Biochemist: The target is the flagella synthesis protein FlgN from Enterobacteriaceae: MTRLSEILDQMTAVLNDLKTVMDAEQQQLSVGQINGSQLQRITEEKSSLLATLDYLEQQRRLEQKRAAQRKR

The starting antibody Fv is: VH: EVQLQQSGPELVKPGASVKISCKTSGYTSTDSNMYWVKQSLGKSLEWIGGNSPLLDRVTYKQFFKGKATLTVDKSSSTAYMELRSLTSEDSAVYYCARDDVDAGIPMAFWGQGTSVTVSS VL: DIVMTQSQKFMSTSVGDRVSVTCKSSQNVLNNLAWYQQKPGQSPKALIYSASNRASGVPDHFTGSGSGTDFTLTISNVQSADLAEYFCQQSLYIPSTFGGGTKLEIK

Modelled complex:
Amino acid sequence: MTRLSEILDQMTAVLNDLKTVMDAEQQQLSVGQINGSQLQRITEEKSSLLATLDYLEQQRRLEQKRAAQRKR
Amino acid sequence: EVQLQQSGPELVKPGASVKISCKTSGYTSTDSNMYWVKQSLGKSLEWIGGNSPLLDRVTYKQFFKGKATLTVDKSSSTAYMELRSLTSEDSAVYYCARDDVDAGIPMAFWGQGTSVTVSS
Amino acid sequence: DIVMTQSQKFMSTSVGDRVSVTCKSSQNVLNNLAWYQQKPGQSPKALIYSASNRASGVPDHFTGSGSGTDFTLTISNVQSADLAEYFCQQSLYIPSTFGGGTKLEIK
């Protein structure tokens, strides 16, 4: 397994988590009475997962640059 | 041989700021990610954040946003962490750590630690 | 934040024994698990990365295993130099988080 393919697998796992949180967000927004504290927790988890994805994208970019350097 | 040399101990009063340095020496690339870790006496390790000099990006644990500022000086191979508005809860040993990108080992190199003591 | 639990805070053993230090994550972290050794008065030292790979210069009596949520550091033929505290760390999710540590004492 290459380092780049490992990063892509990691991104896939985190994207699946984000999908679960977004589905929960949609359910909260579709009810007649919104639970504000539940929605706050969902929003915080979504923000954390987006930060993780941004960090993984940074690692992906780093690995691509380093892979190009190693071919020299 | 790669070494991370941190600046010396700090004894400071509440409300002050400190700036800890971490200089890398050796033949390893200085563009690898640098991380900062806090260890309070008798407690576990706490990740503060990381700096990617190659991408000019800094990532913080949310709690440390506004408390810590991570910077790098690529020309001197030195990373810095500034801690502001110090309280007794900031008293700890602070470590820098760096990836070994050639061997593919994350956080492979660690500094010796910098003790920060905040007292009235 | 991902909670990393090392259920045993202290372990006592004898030279030559085999010990296992456990670490459980609150979420699946794939193989993104590292182990560190911290001897008294020293900085942490990388032992294991990616759950099962030994870092450079680490003796082969240290073995990492597990994936997902359950991870183990096994120390075979414990030596007096293995007196240390051992921490696990996940680095898949931001922020990266460490376990509470397991202190290995040698009789």

Structural biologist: Every structure and binding outcome here is predicted rather than measured.

Biochemist: Numbering sequentially along each chain, what about heavy-chain Asp31 to Val with Asn33 to Asp?

Structural biologist: Asp31 has no steady contact, while Asn33 hydrogen-bonds to target Gln59. Predicted affinity is lower. The antibody docks differently, with Val31 against target Ser37 and Asp33 bonding to target Gln33. Losing the Gln59 bond may undermine the original placement.

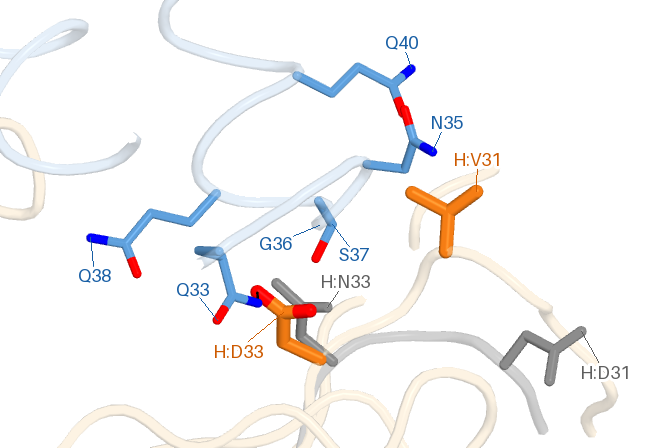
Heavy-chain Asp31 to Val and Asn33 to Asp near target Gln33 and Ser37, with old side chains gray, new ones orange and target residues blue. The close-ups each come from a single predicted structure, whose polar contacts are dashed; the text counts only contacts that most of the models share.

Biochemist: And heavy-chain Asp31 to Pro with light-chain Asn32 to Phe?

Structural biologist: Asp31 lacks a partner; Asn32 rests on target Gln10 and hydrogen-bonds to it. This candidate is expected to be a much weaker binder. Pro31 holds nothing, and Phe32 meets target Val21, Ile42 and their neighbors in a different pose. The ring may suit that greasier patch better than polar Gln10.

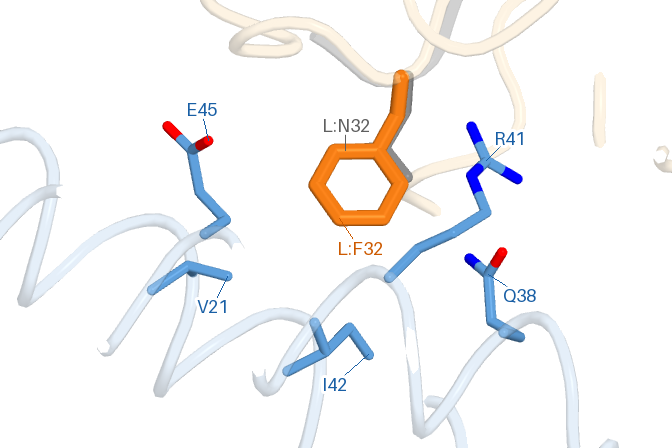
Light-chain Asn32 to Phe with target Val21, Arg41 and Ile42.

Biochemist: What about heavy-chain Tyr35 to Ile with light-chain Asn32 to Leu?

Structural biologist: The old residues hydrogen-bond to target Tyr55 and Gln10, respectively. The predicted effect is strongly negative. The pose shifts, Ile35 has no steady contact, and Leu32 only grazes the target around Gln10. Neither new side chain can hydrogen-bond, which probably contributes.

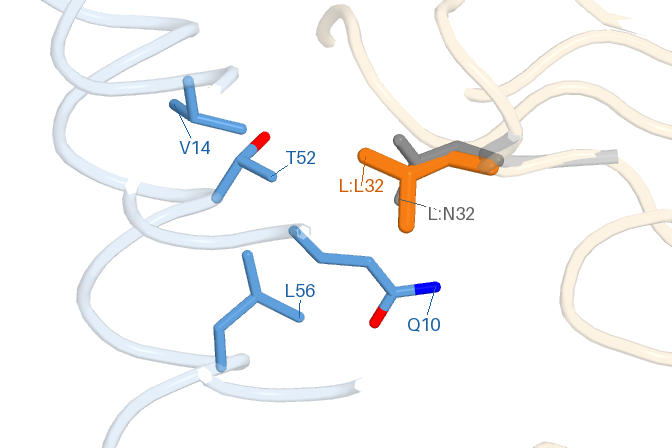
Light-chain Asn32 to Leu with target Gln10, Val14 and Leu56.

Biochemist: How does heavy-chain Ser52 to His fare with light-chain Leu30 to Pro?

Structural biologist: Ser52 brushes target Gln58 and Leu62; Leu30 lies against target Gln10 and Ala13. The pair badly underperforms in silico. No reliable complex emerges, so I can only suggest that histidine crowds the helix or proline distorts its loop.

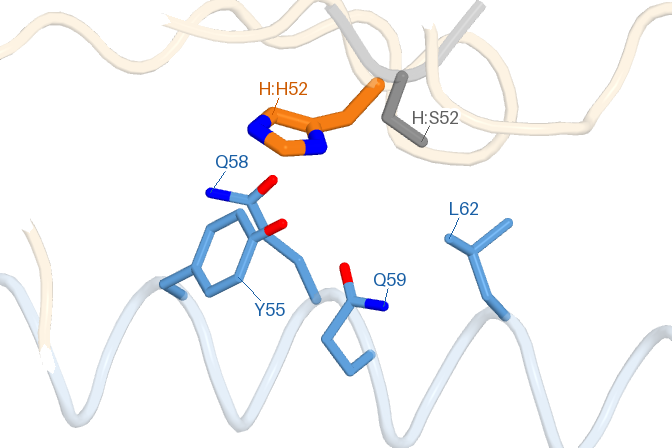
Heavy-chain Ser52 to His with target Gln58, Gln59 and Leu62.

Biochemist: Take heavy-chain Ser32 to Asp with Leu55 to Tyr.

Structural biologist: Ser32 has no lasting contact, while Leu55 sits against target Gln58, Arg61 and Leu62. Predicted affinity is far lower. The antibody's placement is too uncertain for contacts to explain why.

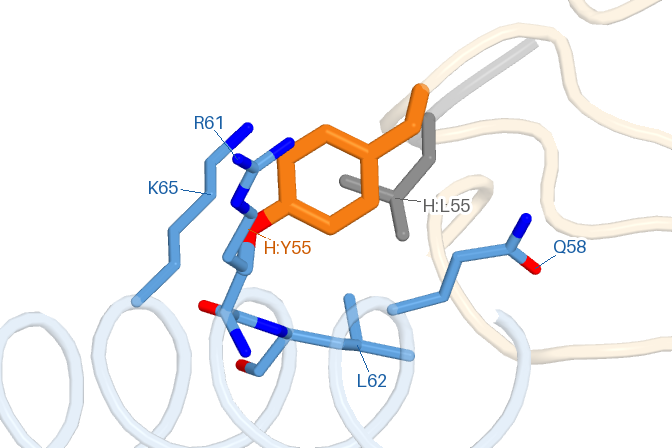
Heavy-chain Leu55 to Tyr with target Gln58, Arg61 and Leu62.

Biochemist: And light-chain Leu30 to Asp with Tyr93 to Phe?

Structural biologist: Leu30 covers target Gln10 and Ala13. Tyr93 lies on target Val14 and Leu49 and hydrogen-bonds to Asp17. These changes are predicted to be severely damaging. No dependable pose appears. Phenylalanine lacks the hydroxyl for that bond, and aspartate puts charge where a nonpolar side chain sat; either could be costly.

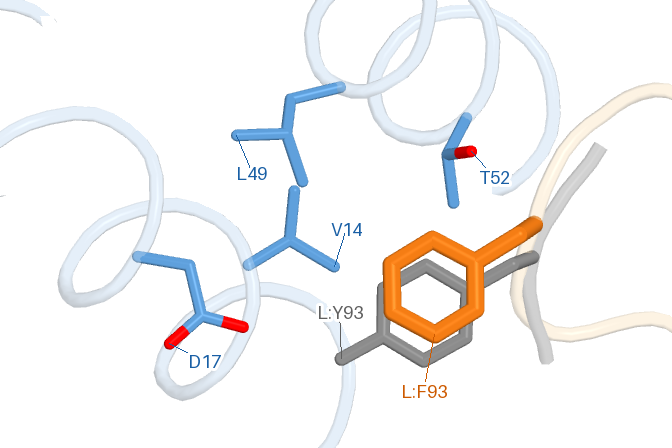
Light-chain Tyr93 to Phe with target Val14, Asp17 and Leu49.

Biochemist: What of heavy-chain Val101 to Thr with light-chain Asn32 to Leu?

Structural biologist: Val101 leans on target Arg66, and Asn32 bonds to target Gln10. A much weaker binder is expected. The docking is unresolved. Leu32 features in a second poor candidate, suggesting that the amide matters, though neither isolates it.

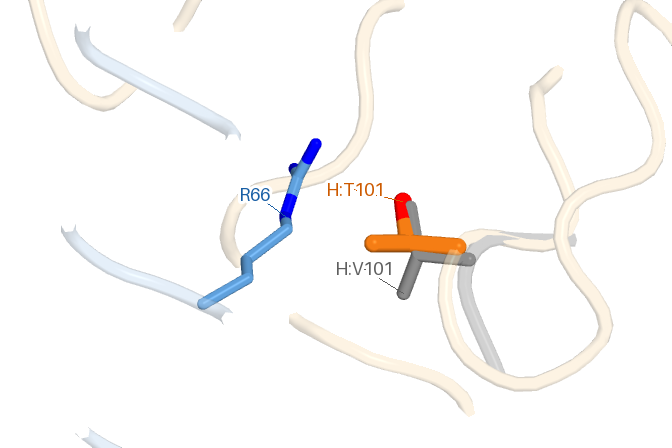
Heavy-chain Val101 to Thr with target Arg66.

Biochemist: Suppose we change heavy-chain Ser32 to Asp and Leu55 to Arg.

Structural biologist: Ser32 is unengaged; Leu55 contacts target Gln58, Arg61 and Leu62. The predicted effect is strongly negative. Arg55 forms a salt bridge with target Asp54 but approaches positive Arg61, which may offset it. Asp32 only skims target Leu62, yet it recurs in a poor candidate and could be responsible.

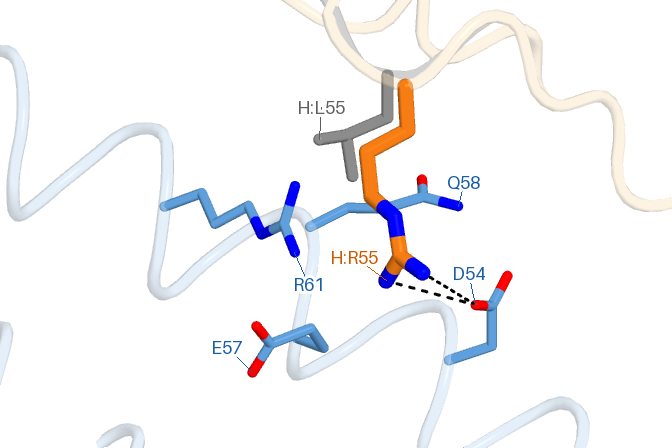
Heavy-chain Leu55 to Arg with target Asp54, Gln58 and Arg61.

Biochemist: What about heavy-chain Thr30 to Asp with Gly104 to Asp?

Structural biologist: Neither old residue touches the target steadily. Predicted affinity is higher, and this candidate replaces the starting design as the parent. Asp30 finds no partner, and Asp104 sits near target Glu63, a like charge, so the contacts don't explain the gain.

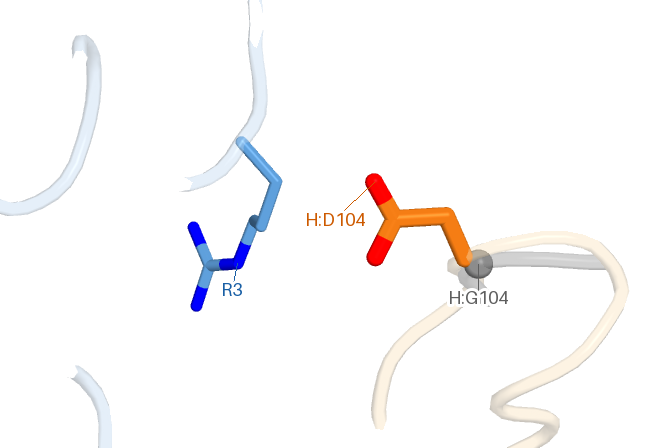
Heavy-chain Gly104 to Asp with target Arg3.

Biochemist: And heavy-chain Ser52 to Thr with Leu55 to Tyr?

Structural biologist: Ser52 grazes target Gln58 and Leu62, while Leu55 now rests on target Gln58 and Arg61. The pair is predicted to be tolerated, about level with the parent, which stays. Thr52 hydrogen-bonds to target Gln58 and Gln59. Tyr55 lies on target Arg61 and Leu62, bonding to the Arg61 backbone. Perhaps the new bonds only repay the cost of displacing water, or the changes offset each other.

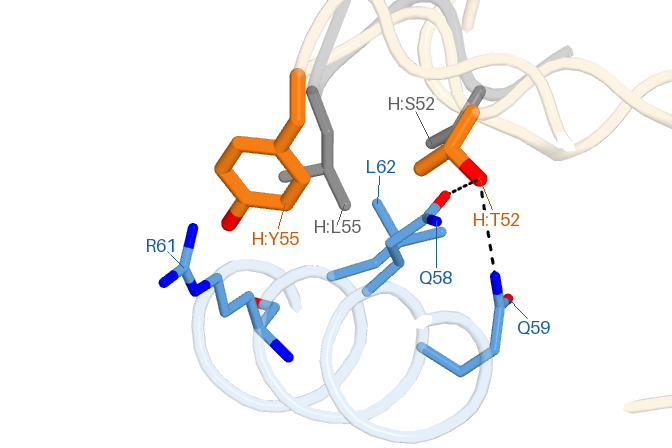
Heavy-chain Ser52 to Thr and Leu55 to Tyr with target Gln58, Gln59 and Arg61.

Biochemist: How about heavy-chain Asn33 to Pro with light-chain Tyr93 to His?

Structural biologist: Asn33 bonds to target Gln59; Tyr93 bonds to target Asp17 and covers Val14 and Leu49. This candidate underperforms the parent in silico. In a shifted pose, Pro33 meets target Gln58, while His93 only brushes tyrosine's former partners. Proline lacks the side-chain amide and histidine is shorter, so lost bonds and looser packing are plausible causes.

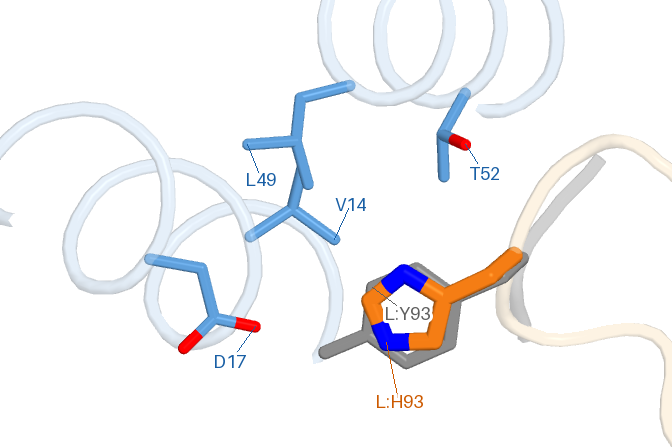
Light-chain Tyr93 to His with target Val14, Asp17 and Leu49.

Biochemist: What happens with light-chain Asn32 to Asp and Leu92 to Arg?

Structural biologist: In this parent Asn32 merely skims target Gln10, and Leu92 nestles against target Gln10 and Val14. Predicted affinity is much lower. There is no trustworthy pose, but this partly nonpolar patch may be a poor place to bury charges.

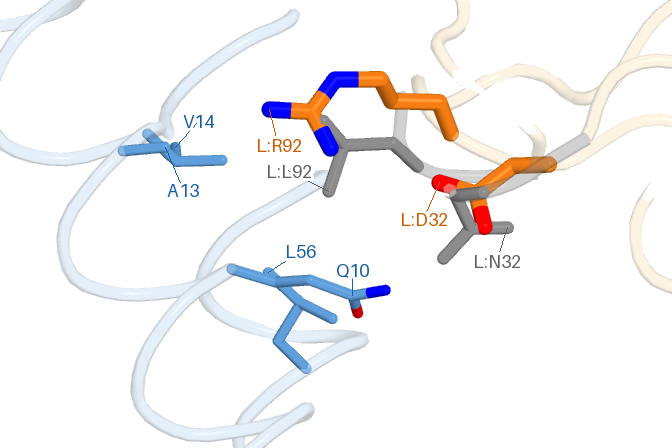
Light-chain Asn32 to Asp and Leu92 to Arg with target Gln10 and Val14.

Biochemist: And heavy-chain Asp31 to Ile with Ser52 to Thr?

Structural biologist: Both old residues make only glancing contact, Asp31 with target Leu62, Arg66 and Gln69, and Ser52 with target Gln58 and Leu62. The pair is predicted to be advantageous and joins the parent. Ile31 presses on target Leu62 and Arg66, and Thr52 again bonds to Gln58 and Gln59. Isoleucine probably suits the leucine and the arginine's hydrocarbon stem, while threonine's branch may orient its hydroxyl. Neither earns the credit alone.

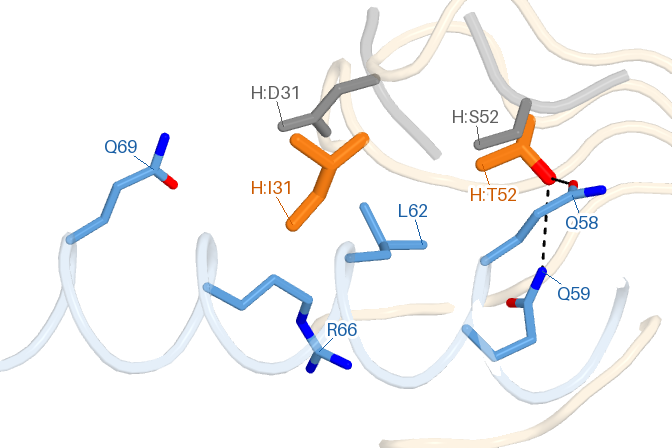
Heavy-chain Asp31 to Ile and Ser52 to Thr with target Gln58, Gln59, Leu62 and Arg66.

Biochemist: What about heavy-chain Leu55 to Tyr with light-chain Ala55 to Val?

Structural biologist: The leucine contacts target Gln58 and Arg61; the alanine has no steady partner. The predicted effect is negative. The tyrosine again lies on target Arg61 and Leu62 with its backbone bond, and the valine stays unengaged. These contacts leave the decline unexplained.

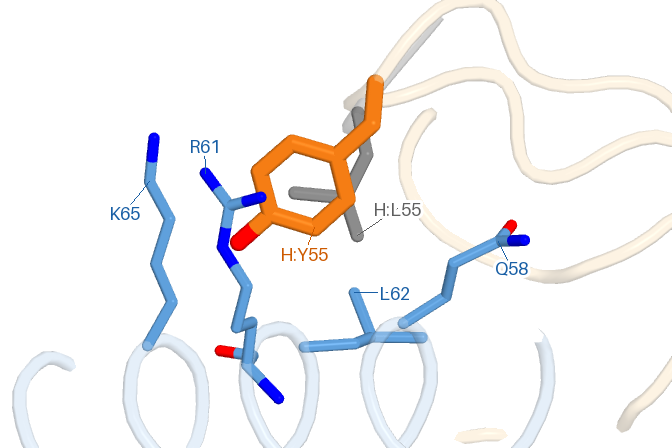
Heavy-chain Leu55 to Tyr beside target Arg61 and Leu62.

Biochemist: And heavy-chain Asn33 to Gly with Leu55 to Tyr?

Structural biologist: Asn33 bonds to target Gln59, and Leu55 meets target Gln58 and Arg61. This is expected to be a far weaker binder. No convincing pose forms. Glycine removes the bonding amide and may loosen the loop, consistent with the setbacks accompanying aspartate and proline here.

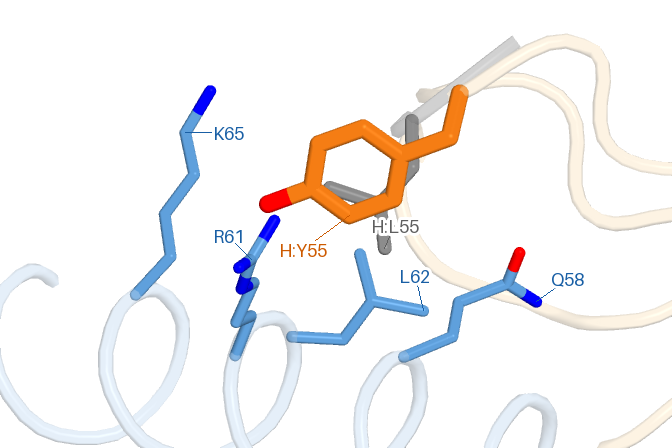
Heavy-chain Leu55 to Tyr near target Gln58, Arg61 and Lys65.

Biochemist: How about heavy-chain Leu55 to Tyr with Val58 to Ala?

Structural biologist: Leu55 rests on target Gln58 and Arg61; Val58 makes no lasting contact. This candidate outperforms the parent in silico, and both changes are kept. The tyrosine lies against target Gln58, and Ala58 remains unengaged. Heavy-chain Ile31, Thr52 and Pro53 gain packing against target Lys65, Gln58 and Leu62, respectively. Heavy-chain Arg57 loses its contact with target Gln58 but also escapes the like charge of Arg61. Since the other candidates with this tyrosine bring no gain, alanine may let the loop settle differently around it.

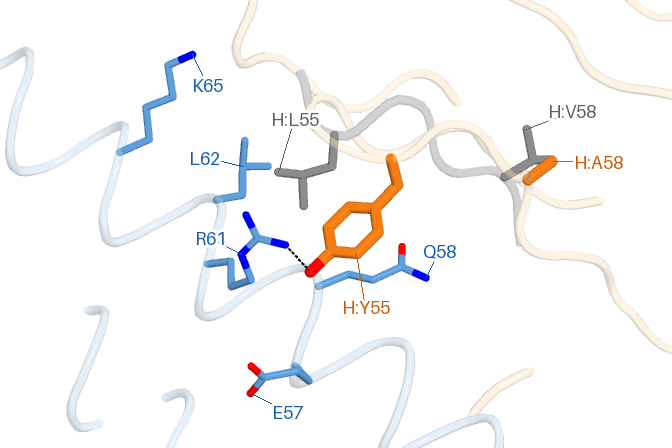
Heavy-chain Leu55 to Tyr and Val58 to Ala with target Gln58, Arg61 and Leu62.

Biochemist: Which design is best overall?

Structural biologist: That one, with far higher predicted affinity than the start and a confidently modelled interface. It carries heavy-chain Thr30 to Asp, Asp31 to Ile, Ser52 to Thr, Leu55 to Tyr, Val58 to Ala and Gly104 to Asp.

Its sequence is: VH: EVQLQQSGPELVKPGASVKISCKTSGYTSDISNMYWVKQSLGKSLEWIGGNTPLYDRATYKQFFKGKATLTVDKSSSTAYMELRSLTSEDSAVYYCARDDVDADIPMAFWGQGTSVTVSS VL: DIVMTQSQKFMSTSVGDRVSVTCKSSQNVLNNLAWYQQKPGQSPKALIYSASNRASGVPDHFTGSGSGTDFTLTISNVQSADLAEYFCQQSLYIPSTFGGGTKLEIK

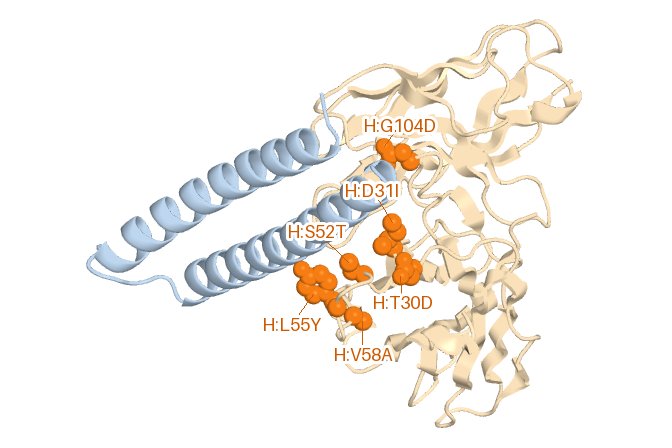
The whole final complex, with the target pale blue, the binder pale orange and side chains that differ from the start as orange spheres.

Biochemist: So what does this target want from a binder?

Structural biologist: The predictions favor nonpolar packing along its helices, with well-placed polar partners. On the heavy chain, that means hydrophobic Ile31, Pro53, Leu54 and Val101 around target Leu62, Lys65 and Arg66, and compact hydrogen-bonding Asn33 and Thr52 facing target Gln58 and Gln59. Heavy-chain Arg57 and Asp99 supply salt bridges to target Asp54 and Arg66. Tyrosine at heavy-chain 55 is favored only alongside Ala58.

On the light chain, they favor Leu30 and Leu92 over target Gln10, Ala13 and Val14, and Tyr93 with its ring on target Val14 and Leu49 and its hydroxyl available to Asp17. Light-chain Ile94 rests on target Thr52 and Tyr55 and adds backbone hydrogen bonds.

Because the changes come in pairs, the cautions are tentative: avoid charge at light-chain 30 and 92, proline at light-chain 30, aspartate at heavy-chain 32, and replacing heavy-chain Asn33 or light-chain Asn32 and Tyr93.